The target is a DUF3010 family protein from Thaumasiovibrio.

Target sequence: MKICAVEIKNHEAIVVLASMEQGMMAIHDCRVTAISIPVTHTSEDLEIFQTKFAKLMEDYQVENVVIGERISKGKLAAPGLSFKLEAAIQLITALNVNVLSFEDRKASLKRNPLKMKAKDVGLKPFQEDTFTTAFAFLNMK

Starting minibinder sequence: QTYEFDIKALVNGKTYPLHVVFSDPSPDGPVYFFASANSSPVVRRTSSADLSAEEQREILEEAREFVREVREKLQ

Backbone model:
Amino acid sequence: MKICAVEIKNHEAIVVLASMEQGMMAIHDCRVTAISIPVTHTSEDLEIFQTKFAKLMEDYQVENVVIGERISKGKLAAPGLSFKLEAAIQLITALNVNVLSFEDRKASLKRNPLKMKAKDVGLKPFQEDTFTTAFAFLNMK
Amino acid sequence: QTYEFDIKALVNGKTYPLHVVFSDPSPDGPVYFFASANSSPVVRRTSSADLSAEEQREILEEAREFVREVREKLQ
């Protein structure tokens, strides 16, 4: 199963393309490491973000997306923009979008510890959390 | 410890370079691959955007068999 894993941080959706087959994980090339929106954004900017994300999935033949959960309430909550970007991705009708809960991520990594860093597989350091989300999700299936 | 290899998968008469990485030498250990569709502008050979799902599966099978053989030699 080939997926796009997403970690939304600030005004960016940080992406990793990955697949898993018979316990073997592949990290696929991608022309971008993130898709962003202007810090001061309009409804048109959200539509542009959604269109860019959908185009990226189409070009790389990805139908399955996993988004890492963020804290939604309280002092440590992610900014509201984070959830606008999540919703924009979820509304792309061609995609199967899953949110990886903190509980499922933790349980998956306990069963299959990740023994590599993003740099070991040709990813940038800021893609570490997205790489981990991809690994955790793919080992659940 | 990280084990790293550059290999060439042969699919449909074409050569696809792969960078194979794993950390567990055990025959049944987990496997991690960097599927190097080398996207350098000068030496780009393969992109996941340019491969069929069947071709990607065949490349991964070659990488899997390579790791199995290496692990057996490490025993």

Every structure and binding outcome here is a prediction, with no experimental measurement behind it.

In this model, the first variant, T2->I with L60->R, appeared to leave the binder worse at binding the target. Binder T2, in a loop, had grazed target M116, while L60, on the first helix, had rested against target M24 and A26. The variant could not be placed reliably, so neither change could be singled out.

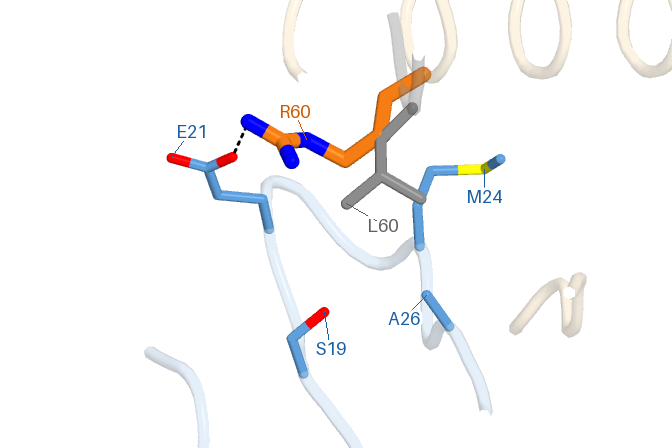
L60->R near target E21, M24 and A26, with the old side chain gray, the new one orange and target residues blue. These views use one predicted model apiece and draw its polar contacts as dashes; the text goes by what most predictions agree on, which may be fewer bonds.

I'd call the combination of F34->H, A37->D, S48->T and Q56->E a predicted loser against the starting design. F34, on the binder's third strand, had touched target V121. Loop residues A37 and S48 had brushed and hydrogen-bonded to target D29, respectively, and helix residue Q56 had skimmed target K2 and H28. An aspartate beside D29 might have been repelled, but no dependable structure emerged to check this.

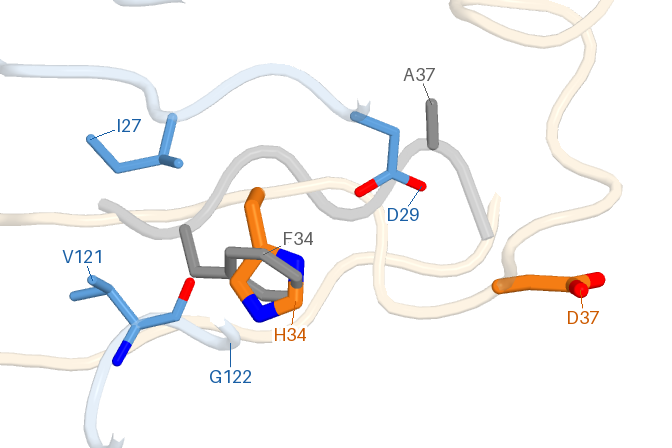
F34->H and A37->D with target I27, D29, V121 and G122.

Computationally, the binder carrying Y32->I and F34->R bound favorably compared with the starting design. Both positions lay on one face of the third strand. Y32 had leaned on target F135; in the repositioned binder, I32 nestled among target M25, I27, M116, V121 and F131, a hydrophobic patch suited to a branched aliphatic side chain. R34 lay against target I27, formed a salt bridge with D29 and hydrogen-bonded to the backbone of V121 and G122, polar bonds unavailable to phenylalanine. Binder H19 also gained a hydrogen bond to the backbone of target D120. The changes shared the credit, and both were carried forward.

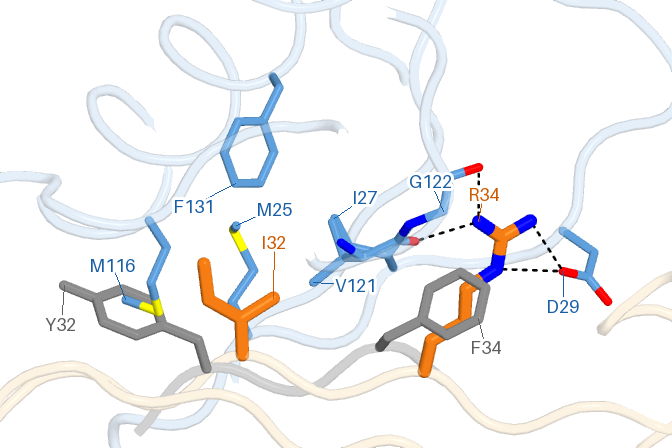
Y32->I and F34->R among target M25, I27, D29, M116, V121, G122 and F131.

The modeled complex suggested that R34->F with S47->H greatly loosened binding versus the running best. Loop residue S47 had only brushed target D29, so losing the arginine's salt bridge and hydrogen bonds seemed the likelier cause, although the variant's placement was uncertain.

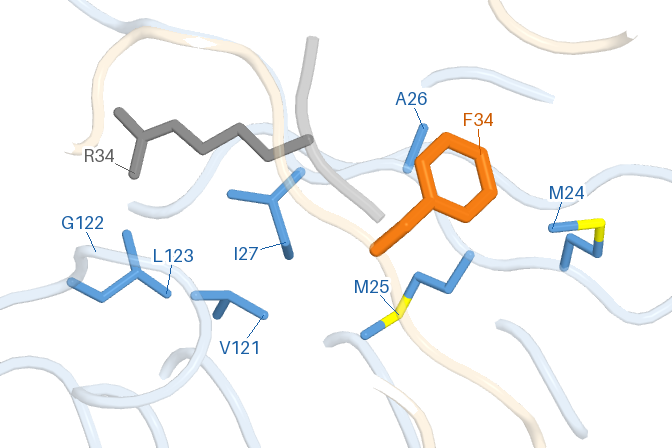
R34->F, with the variant laid onto the earlier design's pose, near target I27, V121 and G122.

F33->M was predicted to be strongly affinity-reducing. F33, in the middle of the third strand, had covered target M24, M25 and A26 while its backbone paired with M25 and I27. The methionine variant found no convincing position. A flat, rigid ring may have supported this strand pairing better than a flexible chain.

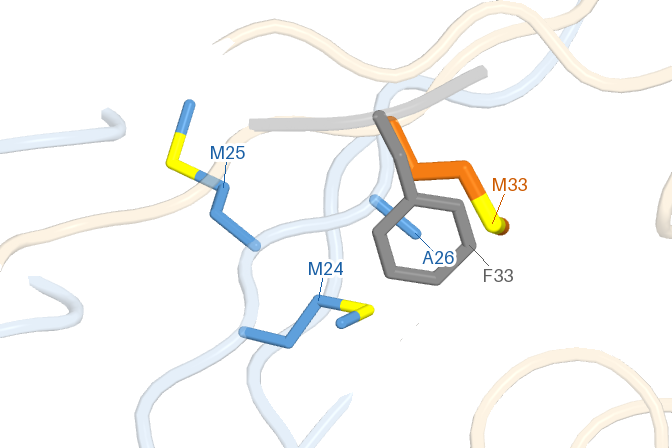
F33->M beside target M24, M25 and A26.

With R34->Y and T46->Y, the binder was expected to bind the target far less readily. Loop residue T46 had made no lasting target contact, whereas R34 had linked target D29 to the V121 and G122 backbone. No reliable complex resulted, plausibly because tyrosine could not supply the positive charge.

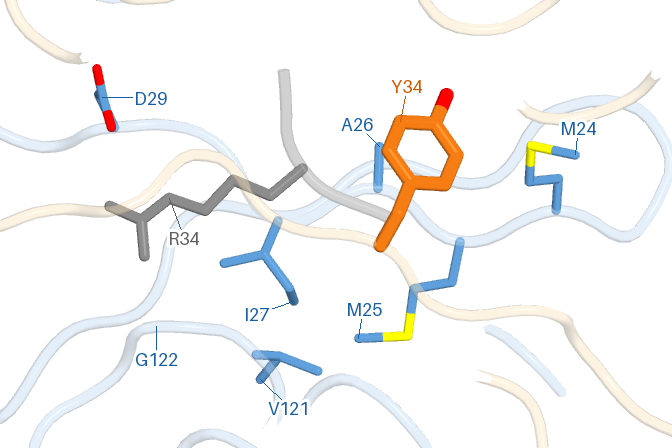
R34->Y near target I27, D29, V121 and G122.

In this model, V31->Y with R34->Y appeared to leave the binder much worse at binding. V31, on the third strand, had touched target M24 and paired its backbone with M25. The binding arrangement was again unresolved. Sharing R34->Y with the previous variant cast suspicion on that change and revealed little about Y31.

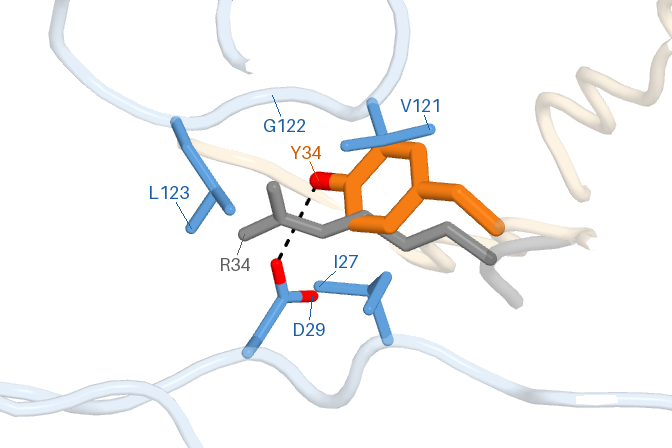
R34->Y with target I27, D29, G122 and L123.

I'd call R34->K a predicted loser by a wide margin. This lone change kept the positive charge, yet left the binder without a trustworthy placement. Charge alone was evidently insufficient: arginine's longer reach and broad guanidinium group probably let it engage target D29 and the V121 and G122 backbone at once.

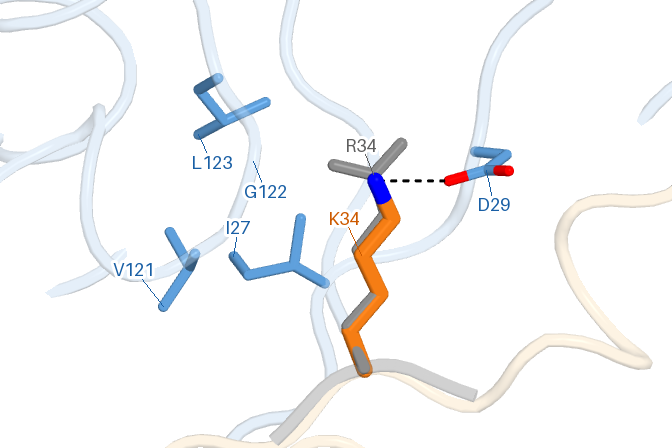
R34->K near target I27, D29, V121 and G122.

Computationally, the binder carrying F33->Y bound favorably compared with the running best. Y33 retained the ring's contacts with target M24, M25 and A26 and the backbone pairing with M25 and I27, while binder A49 lost touch with target Y60. The hydroxyl had no evident partner, so the contacts did not explain the gain. Y33 was carried forward.

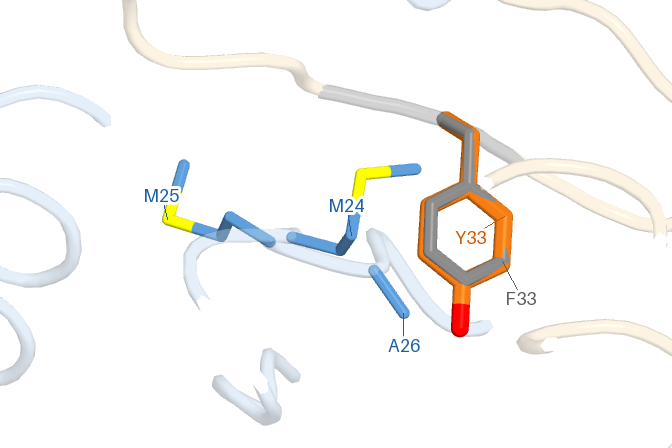
F33->Y beside target M24, M25 and A26.

The modeled complex suggested that T2->I, E4->Q, V31->A and E61->Y together loosened binding sharply. I2 touched target D120, and Q4, on the first strand, removed a negative charge near it. However, A31 gave up the side-chain contact with target M24 despite keeping its strand pairing, and helix residue Y61 lost a faint contact with target Q22. The binder moved, breaking H19's hydrogen bond and binder V21's contacts with target M116 and D120. These losses may have outweighed any relief of repulsion.

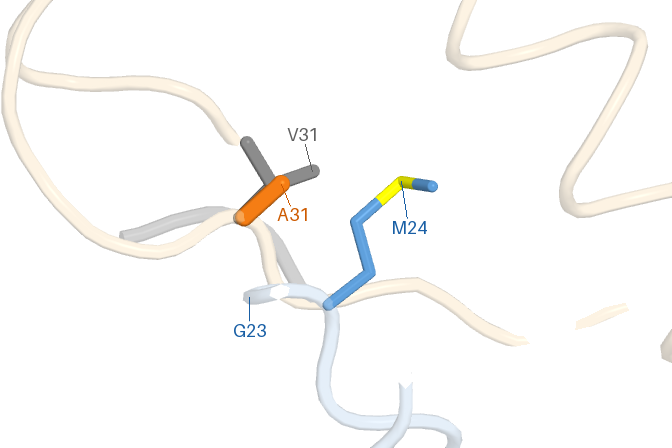
V31->A beside target G23 and M24.

F22->K was predicted to reduce affinity severely. F22, on the binder's second strand, had only grazed target M116, yet the variant could not be positioned with any certainty. The ring may have mattered mainly to the binder's own fold, where a charged chain would be a poor substitute.

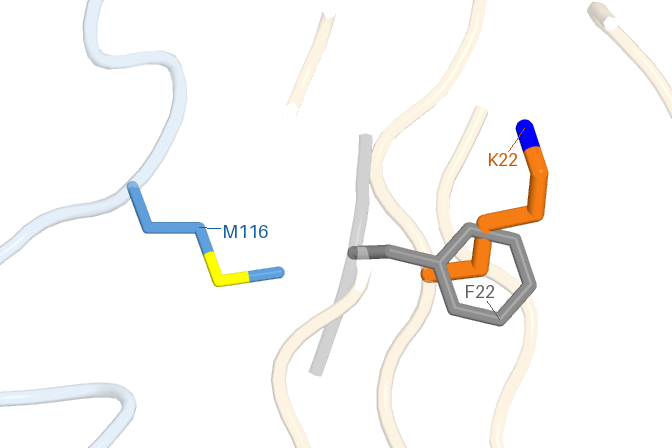
F22->K near target M116.

With F22->L, the binder was expected to bind much less readily. L22 made no sustained target contact, although neighboring binder S23 settled against target M116. These small differences did not account for the drop. Since leucine was also hydrophobic, the ring's size or shape probably mattered.

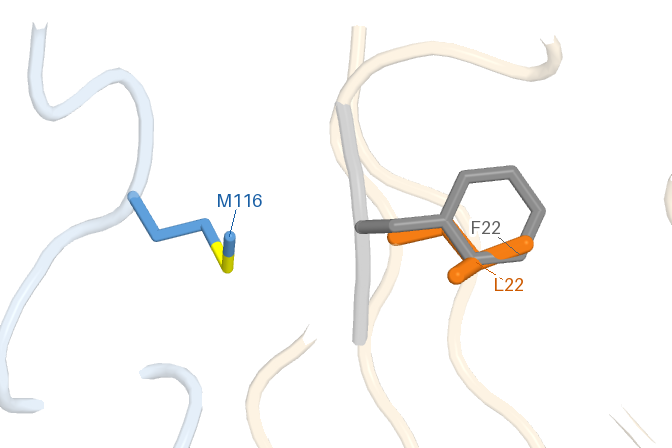
F22->L near target M116.

In this model, T2->I with V31->I appeared to leave the binder far worse at binding. I2 made fuller contact with target K115 and M116 than threonine had, and I31 kept valine's contact with target M24 and pairing with M25. Nothing there explained the loss, though position 31 may have been sensitive to size.

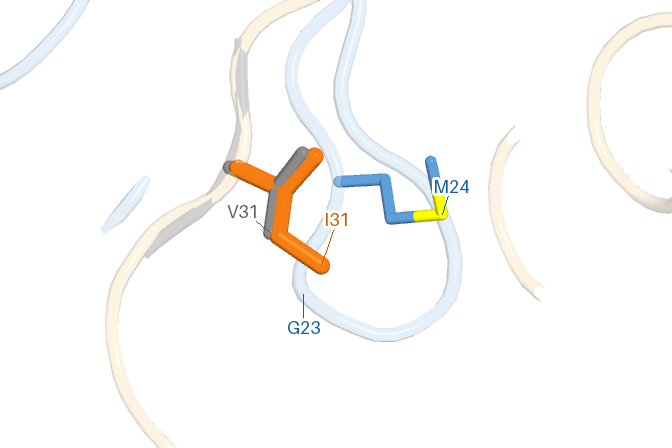
V31->I beside target G23 and M24.

I'd call S36->R with L60->R a heavy predicted loser. Loop residue R36 only skimmed target D29 and G122, forming no salt bridge. R60 lay against target H28, whereas leucine had touched target E21 and M24. The binder had shifted, losing H19's hydrogen bond and V21's contact with target M116. That displacement may have been costly, but could not be assigned to either arginine.

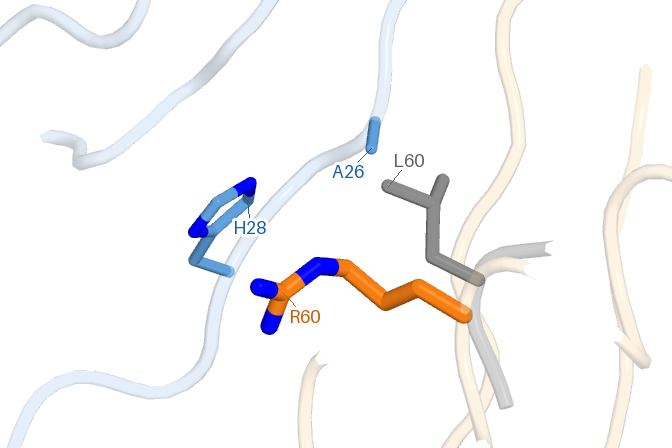
L60->R, with the old binder laid onto the new pose, near target A26 and H28.

Computationally, the binder carrying Y33->F and R34->V bound very unfavorably compared with the running best. In an altered orientation, F33 touched only target M25 and lost its backbone pairing, while V34 merely brushed target I27. Phenylalanine had previously supported that pairing alongside R34, so the loss of arginine's polar bonds was probably the larger problem.

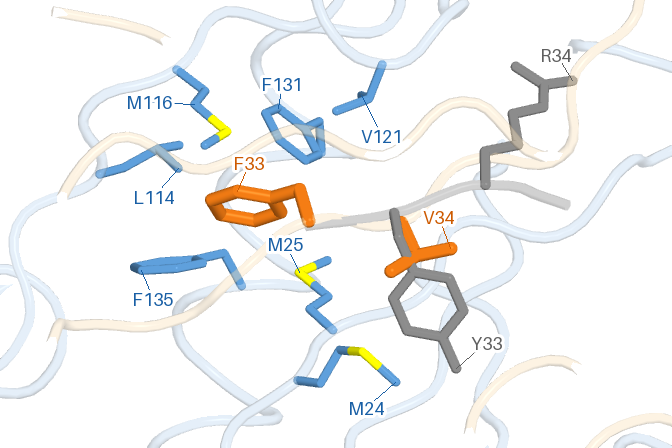
Y33->F and R34->V with target M24, M25, M116, V121 and F131.

The modeled complex suggested that T2->I, S23->D, G29->A and L60->R together tightened binding versus the running best. In the binder's loops, I2 and D23 both lay against target K115 and M116, D23 hydrogen-bonded to the K115 backbone, and A29 lightly touched target G23. R60 kept leucine's contacts with target E21 and M24, although binder R64 lost its hydrogen bond to target Q22. Because I2 and R60 had also appeared in losing variants, D23's new bond was an attractive explanation, but no variant isolated it. All four changes were kept.

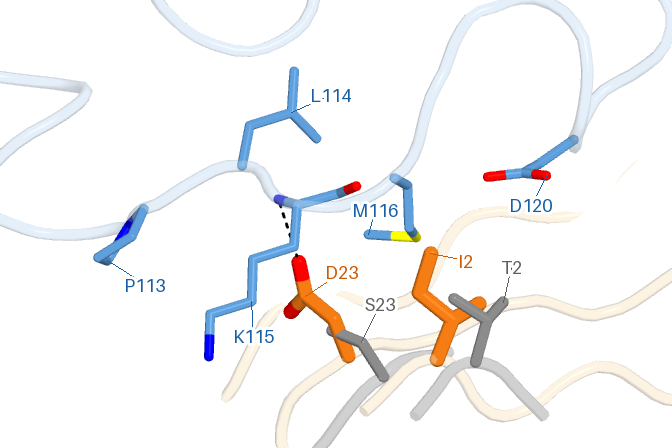
S23->D and T2->I with target P113, L114, K115, M116 and D120.

That variant was the best overall, with a confidently modeled interface and far better predicted binding than the start. It carried T2->I, S23->D, G29->A, Y32->I, F33->Y, F34->R and L60->R.

Final sequence: QIYEFDIKALVNGKTYPLHVVFDDPSPDAPVIYRASANSSPVVRRTSSADLSAEEQREIREEAREFVREVREKLQ

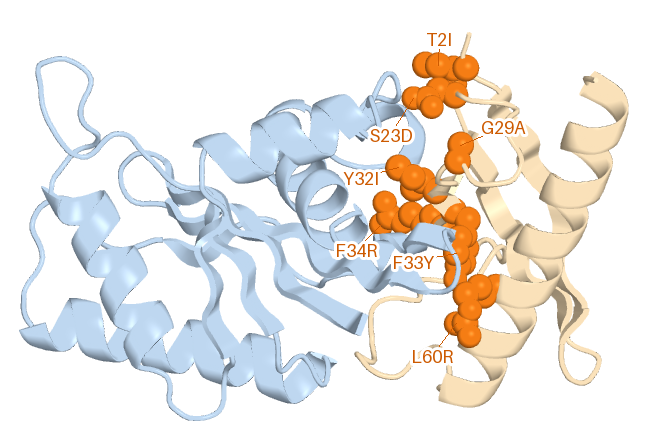
The whole final complex, with the target pale blue, the binder pale orange and side chains that differ from the start as orange spheres.

The predictions favored a binder whose residues 31 to 34 ran along the target's M24 to I27 strand, held by backbone hydrogen bonds. On that binder strand they favored valine at 31 against target M24, branched hydrophobic isoleucine at 32 in the patch around target I27, V121 and F131, and an aromatic ring at 33, preferably tyrosine. Arginine at 34 had the broadest support, bridging target D29 and the V121 and G122 backbone.

Around this core, the best design used H19 and V21 to hold target D120 and M116, I2 and D23 to meet target K115 and M116, and R60 and R64 to cover target M24, though none was tested alone. The predictions argued against replacing binder R34, even with lysine, putting methionine at 33, or exchanging F22 for lysine or leucine. Resizing V31 also looked risky, although it was only tried alongside other changes.